# Antibody recognition of the transposon-encoded protein TnpW

The target is the bacterial transposon-encoded protein TnpW.

Target sequence: MPKTRYEVPEIDVKVSGGQKKFVRYKEGVELYSLGRHTFEVIAKEAGAVYRVKRCVLVNTQKVDEYLENFCDGNNPSI

Starting antibody Fv, with heavy and light chains each numbered sequentially: VH: QVQLQQSGPRLVRPSQTLSLTCAISGDSVSSTAALWSWIRQSPSRGLEWLGRTYYRSKWYNDYAVSVKSRITVNPDTSRNQFTLQLNSVTPEDTALYYCARIGLDSLEYAFDYWGQGTLVTVSS VL: QSALTQPASVSGSPGQSITISCTGTSSEGVDIDYATWYQQHPDKAPKVLLYYVDWRSSGVSSRFSGSKSGNTASLTISGLQAEDQADYHCSSVDSSDNDVFGGGTKLTVL

The predicted pose of the binder on its target:
């Protein structure tokens, strides 16, 4: 039998700063202040989507790493 | 698009095995982003999820506690279908049976495609 | 019986709003944040309306909205129309991540 999401050791682990390591899509939309379609695209592009039985979870550390690609700090003309 | 076509007998005697087949087109039964379920419906119980099969490097099954001792859901990759077997049926197993898919790669995490339904009567 | 409880029937007149409830009978067994709503017309398979409590499926009218409070999810249909007369089913997932359905609600449009 595959594990439930409650049997995955990292499911409720929080990262530095109190953020959950894994969130549902809806939690991620709220956490990142993005539209649901935008967040779902970003989560997939970040390779952050996990399918655990019937549930889908998003790894927040991978999303955070991916979002660094959109940082304007490396564009001095703006 | 994805279509689910059901087949199987509509009359089953008590104590026998109910067997139904769900043929899939427009998707693969071995898709790693899909779950393939059987759901039944009766006036007294409404919709009742029975179980599923899905592929994640190997085949897995999950079954509802209420039928877990009697149910088997199997994939058939060569025919691109999956089956329901429910052993030792009683008249309380009389229901409209559906096969249905959840696509975990879609934006809608719900049962998005359903078979046409098969009304199965368990009677002497 | 079912891990999700719905009223057996509700009714309303055209133009009114109605609300259908779906309550988890064990808060540790059902994750109401996965609440999903289906509409089913006679002789047809269910069709998804909402998922994740209040996200509308593609093509679903904004007259259908969802909410939750505690361990109860609610479907609200505003501007009730004759075509809304149907059975409505809620579903969610249990502590084993298995799907569970409520008993269903028959909506009559008067």

All structures and binding outcomes here are computed predictions, untested by experiment.

## Step 1. Light W55L

With light W55L in place in CDR-L2, predicted binding is weaker than for the parent, the best design so far. The tryptophan lies against target Lys26, Val29 and Arg36, whereas the leucine variant cannot be placed reliably. Leucine is probably too small to cover this helical patch, and the parent stays.

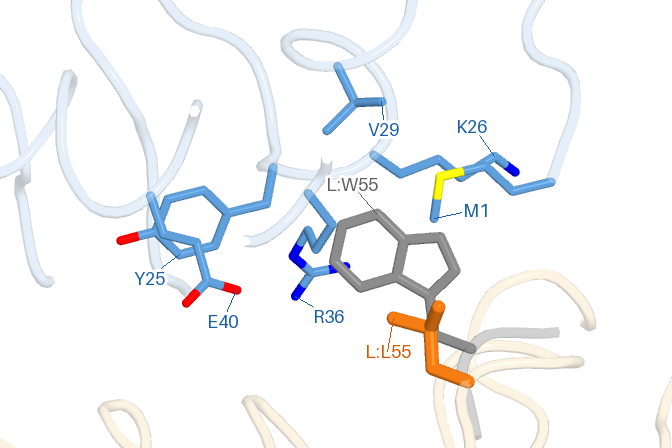
Light W55L, with the old side chain in gray, the new one in orange, and target residues including Lys26, Val29 and Arg36 in blue. Dashes in these pictures mark polar contacts in a single prediction; the discussion ignores those that don't recur across predictions.

## Step 2. Heavy L104E

Where heavy L104E is made in CDR-H3, computed affinity is preserved. Leucine rests against target Arg51, Arg54 and Val56, with a backbone hydrogen bond to Arg51. Glutamate trades these for a salt bridge to the same Arg51, which heavy Arg56 now also contacts. Charge pairing seems to offset the lost packing, but the replacement is not kept.

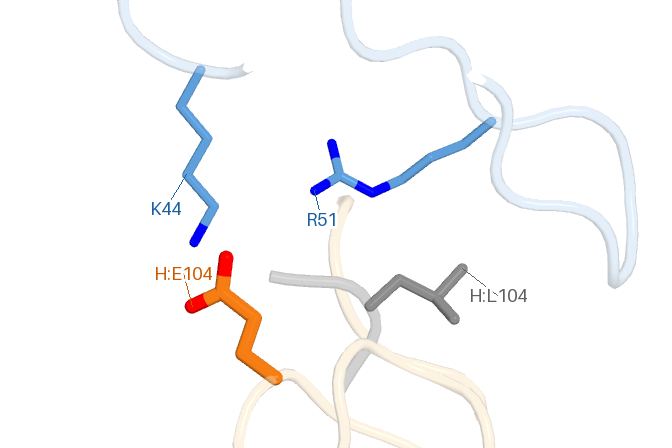
Heavy L104E beside target Lys44 and Arg51, with the old binder laid onto the new pose.

## Step 3. Light D31W

Modelled affinity after light D31W, in CDR-L1, stands below that of the parent. Aspartate forms salt bridges with target Arg5 and Arg24, while tryptophan only leans on the latter. Added bulk apparently cannot repay the lost charge pairing, so aspartate remains.

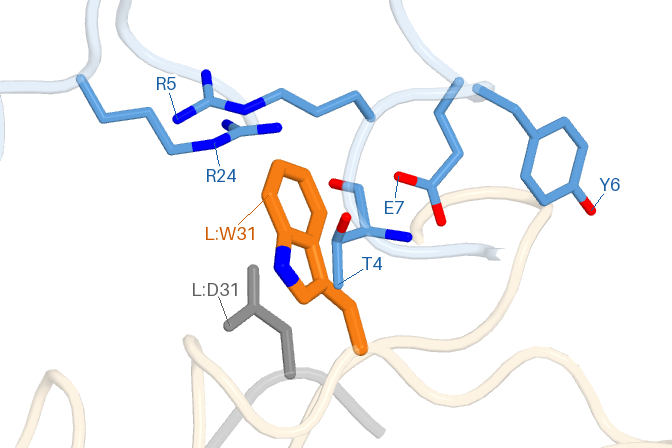
Light D31W with target residues including Arg5 and Arg24.

## Step 4. Heavy R56G

The heavy R56G variant is predicted to bind less tightly than the parent and is dropped. This CDR-H2 arginine only grazes target Arg51 and Lys53, yet glycine leaves the binding geometry uncertain. Such marginal contacts do not explain the loss; glycine may loosen the loop.

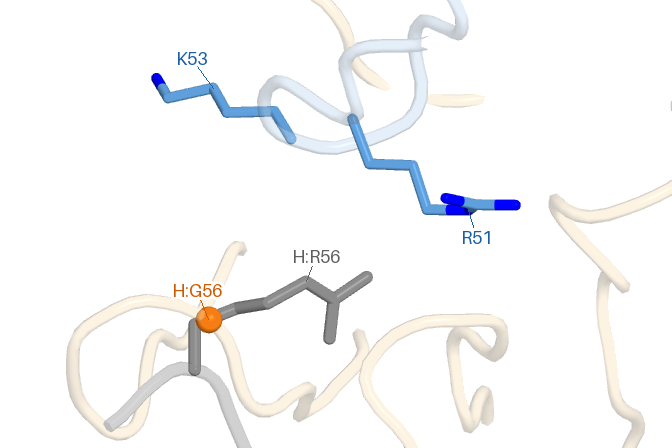
Heavy R56G with target Arg51 and Lys53.

## Step 5. Heavy L35G

Under heavy L35G, in CDR-H1, expected affinity goes down. Leucine supports target Lys53 and Arg54, and without it no dependable complex emerges. Removing the side chain plausibly leaves a gap beside these long basic residues. Leucine stays.

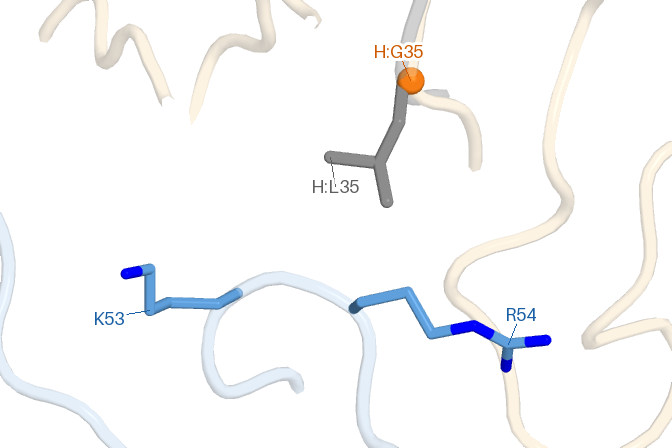
Heavy L35G laid onto the earlier design's pose, beside target Lys53 and Arg54.

## Step 6. Light Y51F

With light Y51F in the framework, predicted binding is about the same as for the parent. Tyrosine brushes target Arg36, while phenylalanine makes no lasting target contact. The hydroxyl appears to contribute little at this stage, and the parent is unchanged.

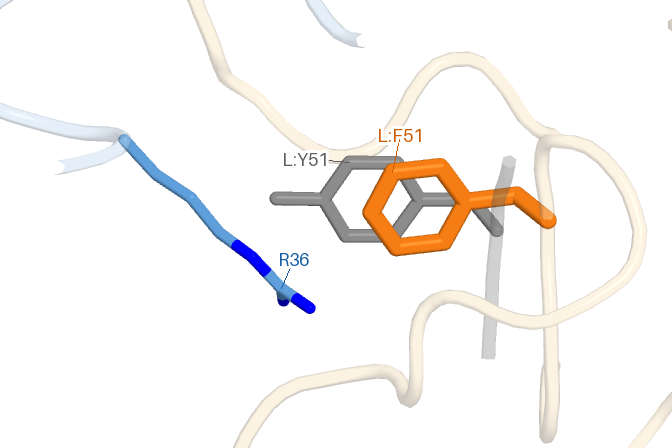
Light Y51F with target Arg36.

## Step 7. Light W55F

Where light W55F is made, computed affinity slips. Tryptophan's packing against target Lys26, Val29 and Arg36 gives way to a complex with no well-defined arrangement. Aromatic character alone seems insufficient, and tryptophan is retained.

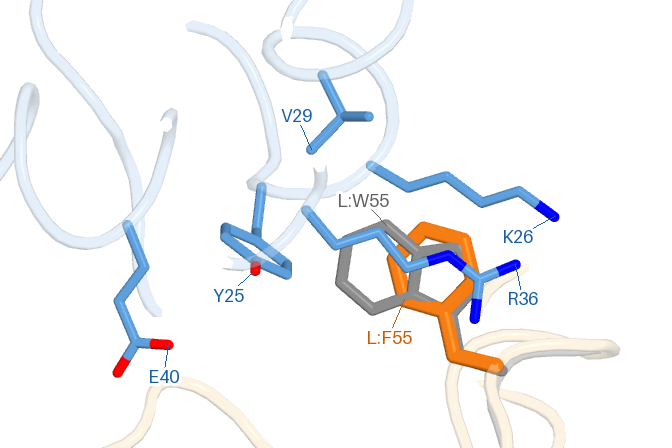
Light W55F with target residues including Lys26, Val29 and Arg36.

## Step 8. Light Y51D

Predicted affinity after light Y51D falls short of the parent's, so tyrosine stays. Although the tyrosine borders target Arg36, an acid in its place yields no trustworthy binding mode. Since phenylalanine is tolerated, the ring may help support the surrounding structure.

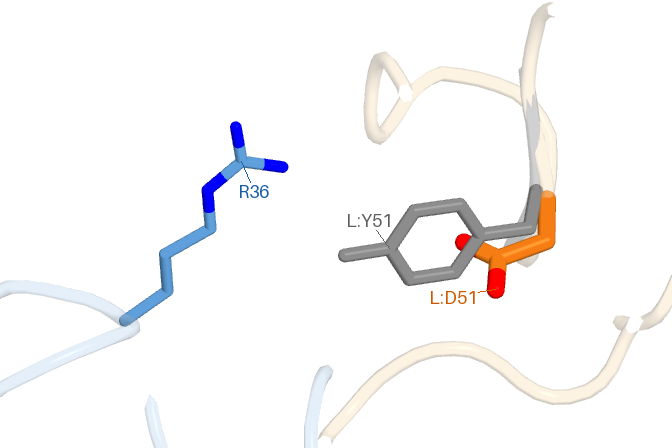
Light Y51D laid onto the earlier design's pose, beside target Arg36.

## Step 9. Light D99Y

The light D99Y variant, altered in CDR-L3, is expected to bind less tightly than the parent and is set aside. Aspartate forms a salt bridge with target Arg54; with tyrosine, the antibody's placement becomes unclear. Lost charge, added bulk or both may be responsible.

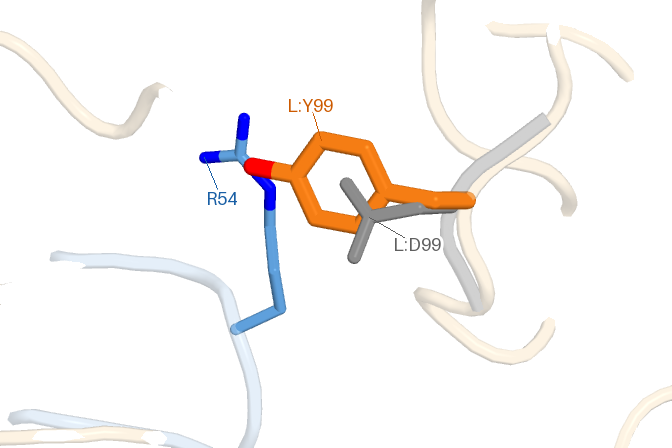
Light D99Y laid onto the earlier design's pose, beside target Arg54.

## Step 10. Heavy Y109S

Under heavy Y109S, in CDR-H3, modelled affinity goes up, and the variant becomes the parent. Tyrosine lies against target Tyr25 and Val56 and makes a backbone hydrogen bond to target Arg54. Serine gives up that packing, keeps the backbone bond and adds a hydrogen bond to the same arginine. A small polar group seems to suit this site, even though heavy Arg52 now brings a like charge near target Arg54.

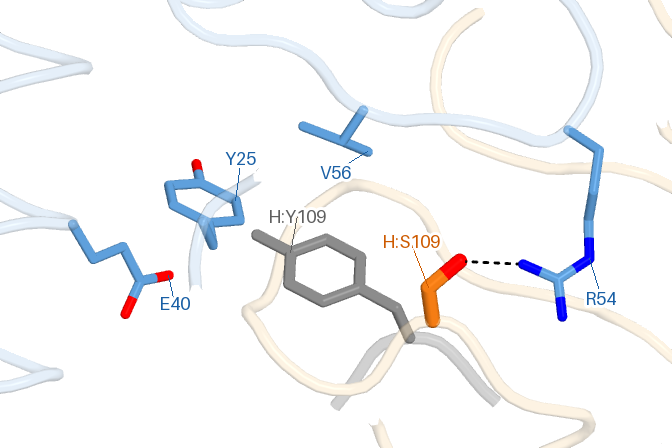
Heavy Y109S with target Tyr25, Glu40, Arg54 and Val56.

## Step 11. Heavy G103D

With heavy G103D in place, predicted binding is stronger than for the parent, and the replacement is carried forward. Neither residue at this CDR-H3 position steadily touches the target. Nearby, heavy Asp105 gains a salt bridge to target Arg51, which loses its contact with heavy Ala33 and its backbone hydrogen bond with heavy Leu104. That leucine also leaves target Arg54. The benefit looks indirect, perhaps arising from a reshaped loop or extra negative charge facing a basic surface.

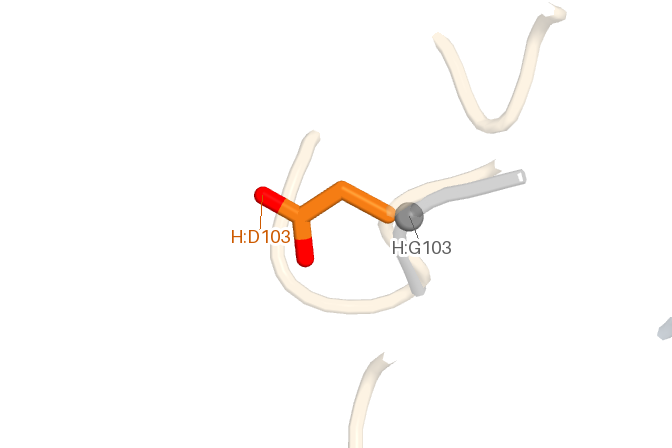
Heavy G103D, with no target residue close enough to be drawn.

## Step 12. Light G29D

Where light G29D is made in CDR-L1, expected affinity is preserved. Neither glycine nor aspartate holds a target contact, although light Asp97 gains packing against target Cys55. Negative charge evidently does not help everywhere, and the replacement is left behind.

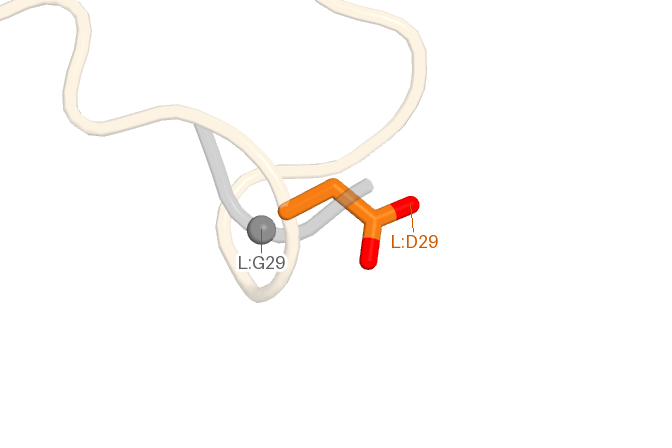
Light G29D, with no target residue near enough to show.

## Step 13. Heavy L104V

Computed affinity after heavy L104V stands below that of the parent, which is retained. Both residues touch target Arg51 and Val56, so the contacts do not explain the difference. Given the earlier tolerance of glutamate, valine's shorter reach or its branching next to the backbone may be the cause.

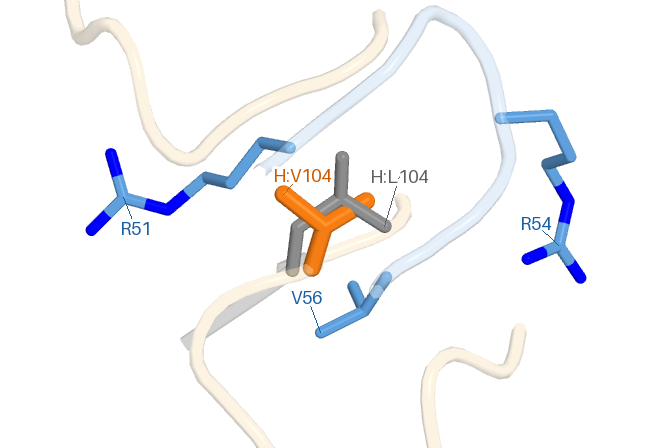
Heavy L104V beside target Arg51, Arg54 and Val56, with the old binder laid onto the new pose.

## Step 14. Light V53D

The light V53D variant is predicted to bind more tightly than the parent and succeeds it. Valine and aspartate alike only skim target Lys26 from CDR-L2. Elsewhere, light Tyr34 gains packing with target Lys26, light Tyr52 with target Tyr25, and heavy Leu104 with target Arg54. Light Tyr34 leaves target Cys55, and salt bridges disappear between heavy Asp62 and target Lys53 and between light Asp31 and target Arg24. Attraction toward the nearby lysine and a resettled interface may outweigh these losses.

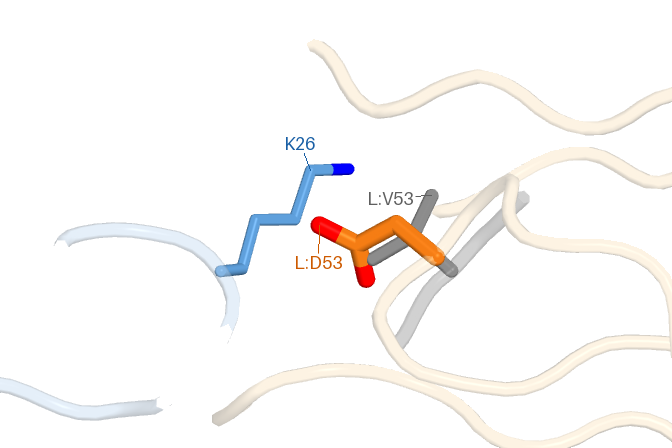
Light V53D with target Lys26.

## Step 15. Heavy L35Q

Under heavy L35Q, modelled affinity holds steady, and the parent stays. Leucine's packing against target Arg54 is exchanged for a hydrogen bond to the backbone of target Lys53, while heavy Leu104 also loses contact with that arginine. Unlike glycine, glutamine probably still fills the space.

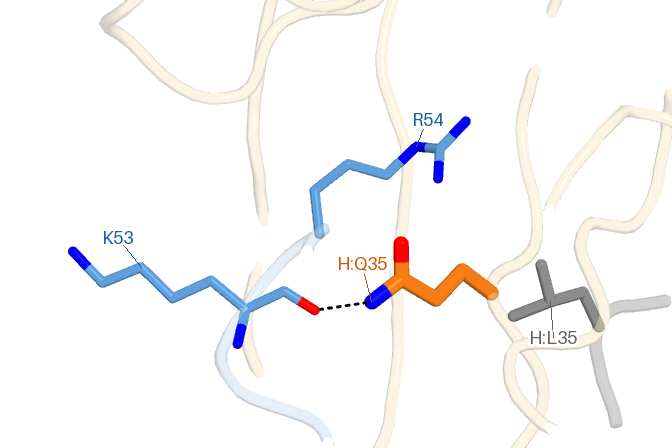
Heavy L35Q with target Lys53 and Arg54.

## Step 16. Light D94T

With light D94T in CDR-L3, predicted binding roughly matches the parent's. Neither residue consistently engages the target, which may be why this charge is dispensable. The replacement is not adopted.

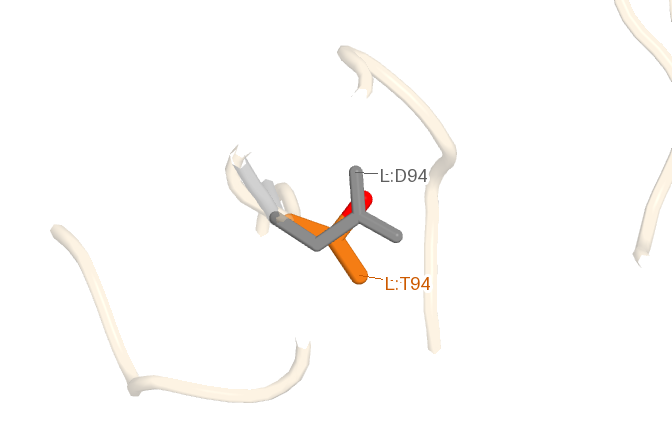
Light D94T, with no target residue close enough to appear.

## Step 17. Light W55Y

Where light W55Y is made, computed affinity slips, and tryptophan remains. Tyrosine keeps contact with target Lys26 and Arg36 but misses Val29, and heavy Leu107 parts from target Glu40. Together with the leucine and phenylalanine results, this suggests that the patch needs the full breadth of the indole ring.

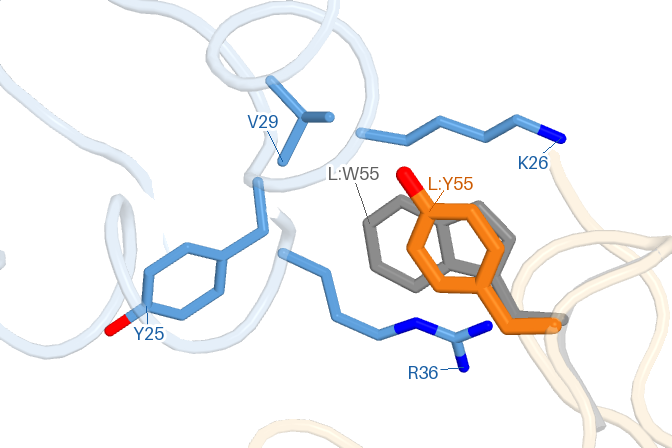
Light W55Y with target Tyr25, Lys26, Val29 and Arg36.

## What the target wants from a binder

The best design carries heavy Y109S + heavy G103D + light V53D. It is predicted to bind far better than the starting antibody, with a confidently modelled interface.

Final sequence: VH: QVQLQQSGPRLVRPSQTLSLTCAISGDSVSSTAALWSWIRQSPSRGLEWLGRTYYRSKWYNDYAVSVKSRITVNPDTSRNQFTLQLNSVTPEDTALYYCARIDLDSLESAFDYWGQGTLVTVSS VL: QSALTQPASVSGSPGQSITISCTGTSSEGVDIDYATWYQQHPDKAPKVLLYYDDWRSSGVSSRFSGSKSGNTASLTISGLQAEDQADYHCSSVDSSDNDVFGGGTKLTVL

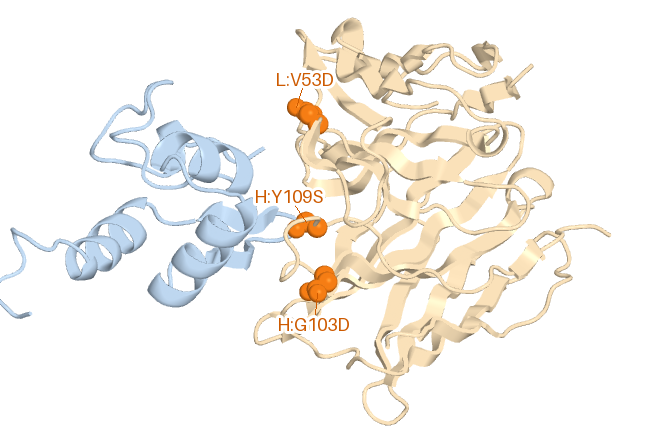
The whole final complex, with the target in pale blue, the binder in pale orange, and side chains that differ from the start as orange spheres.

The predictions favor a binder that meets this basic surface with well-placed acids and packing along its long side chains. Around target Arg54, they favor aspartate at light 99, a small polar serine at heavy 109, and a space-filling leucine or glutamine at heavy 35. Target Arg51 pairs with heavy Asp105 and accepts leucine at heavy 104, or glutamate as tried in the starting design.

At target Lys26, Val29 and Arg36, light Trp55 is preferred to every alternative tried, with light Asp54 supplying a salt bridge to the lysine and an aromatic ring favored at light 51. Aspartates at heavy 103 and light 53 improve predicted binding with little or no direct contact.

Charge alone is an unreliable guide, since aspartate adds nothing at light 29 and lowers predicted affinity at light 51. The predictions also disfavor glycine at heavy 35 or 56, valine at heavy 104, and bulky aromatics in place of light Asp31 or Asp99.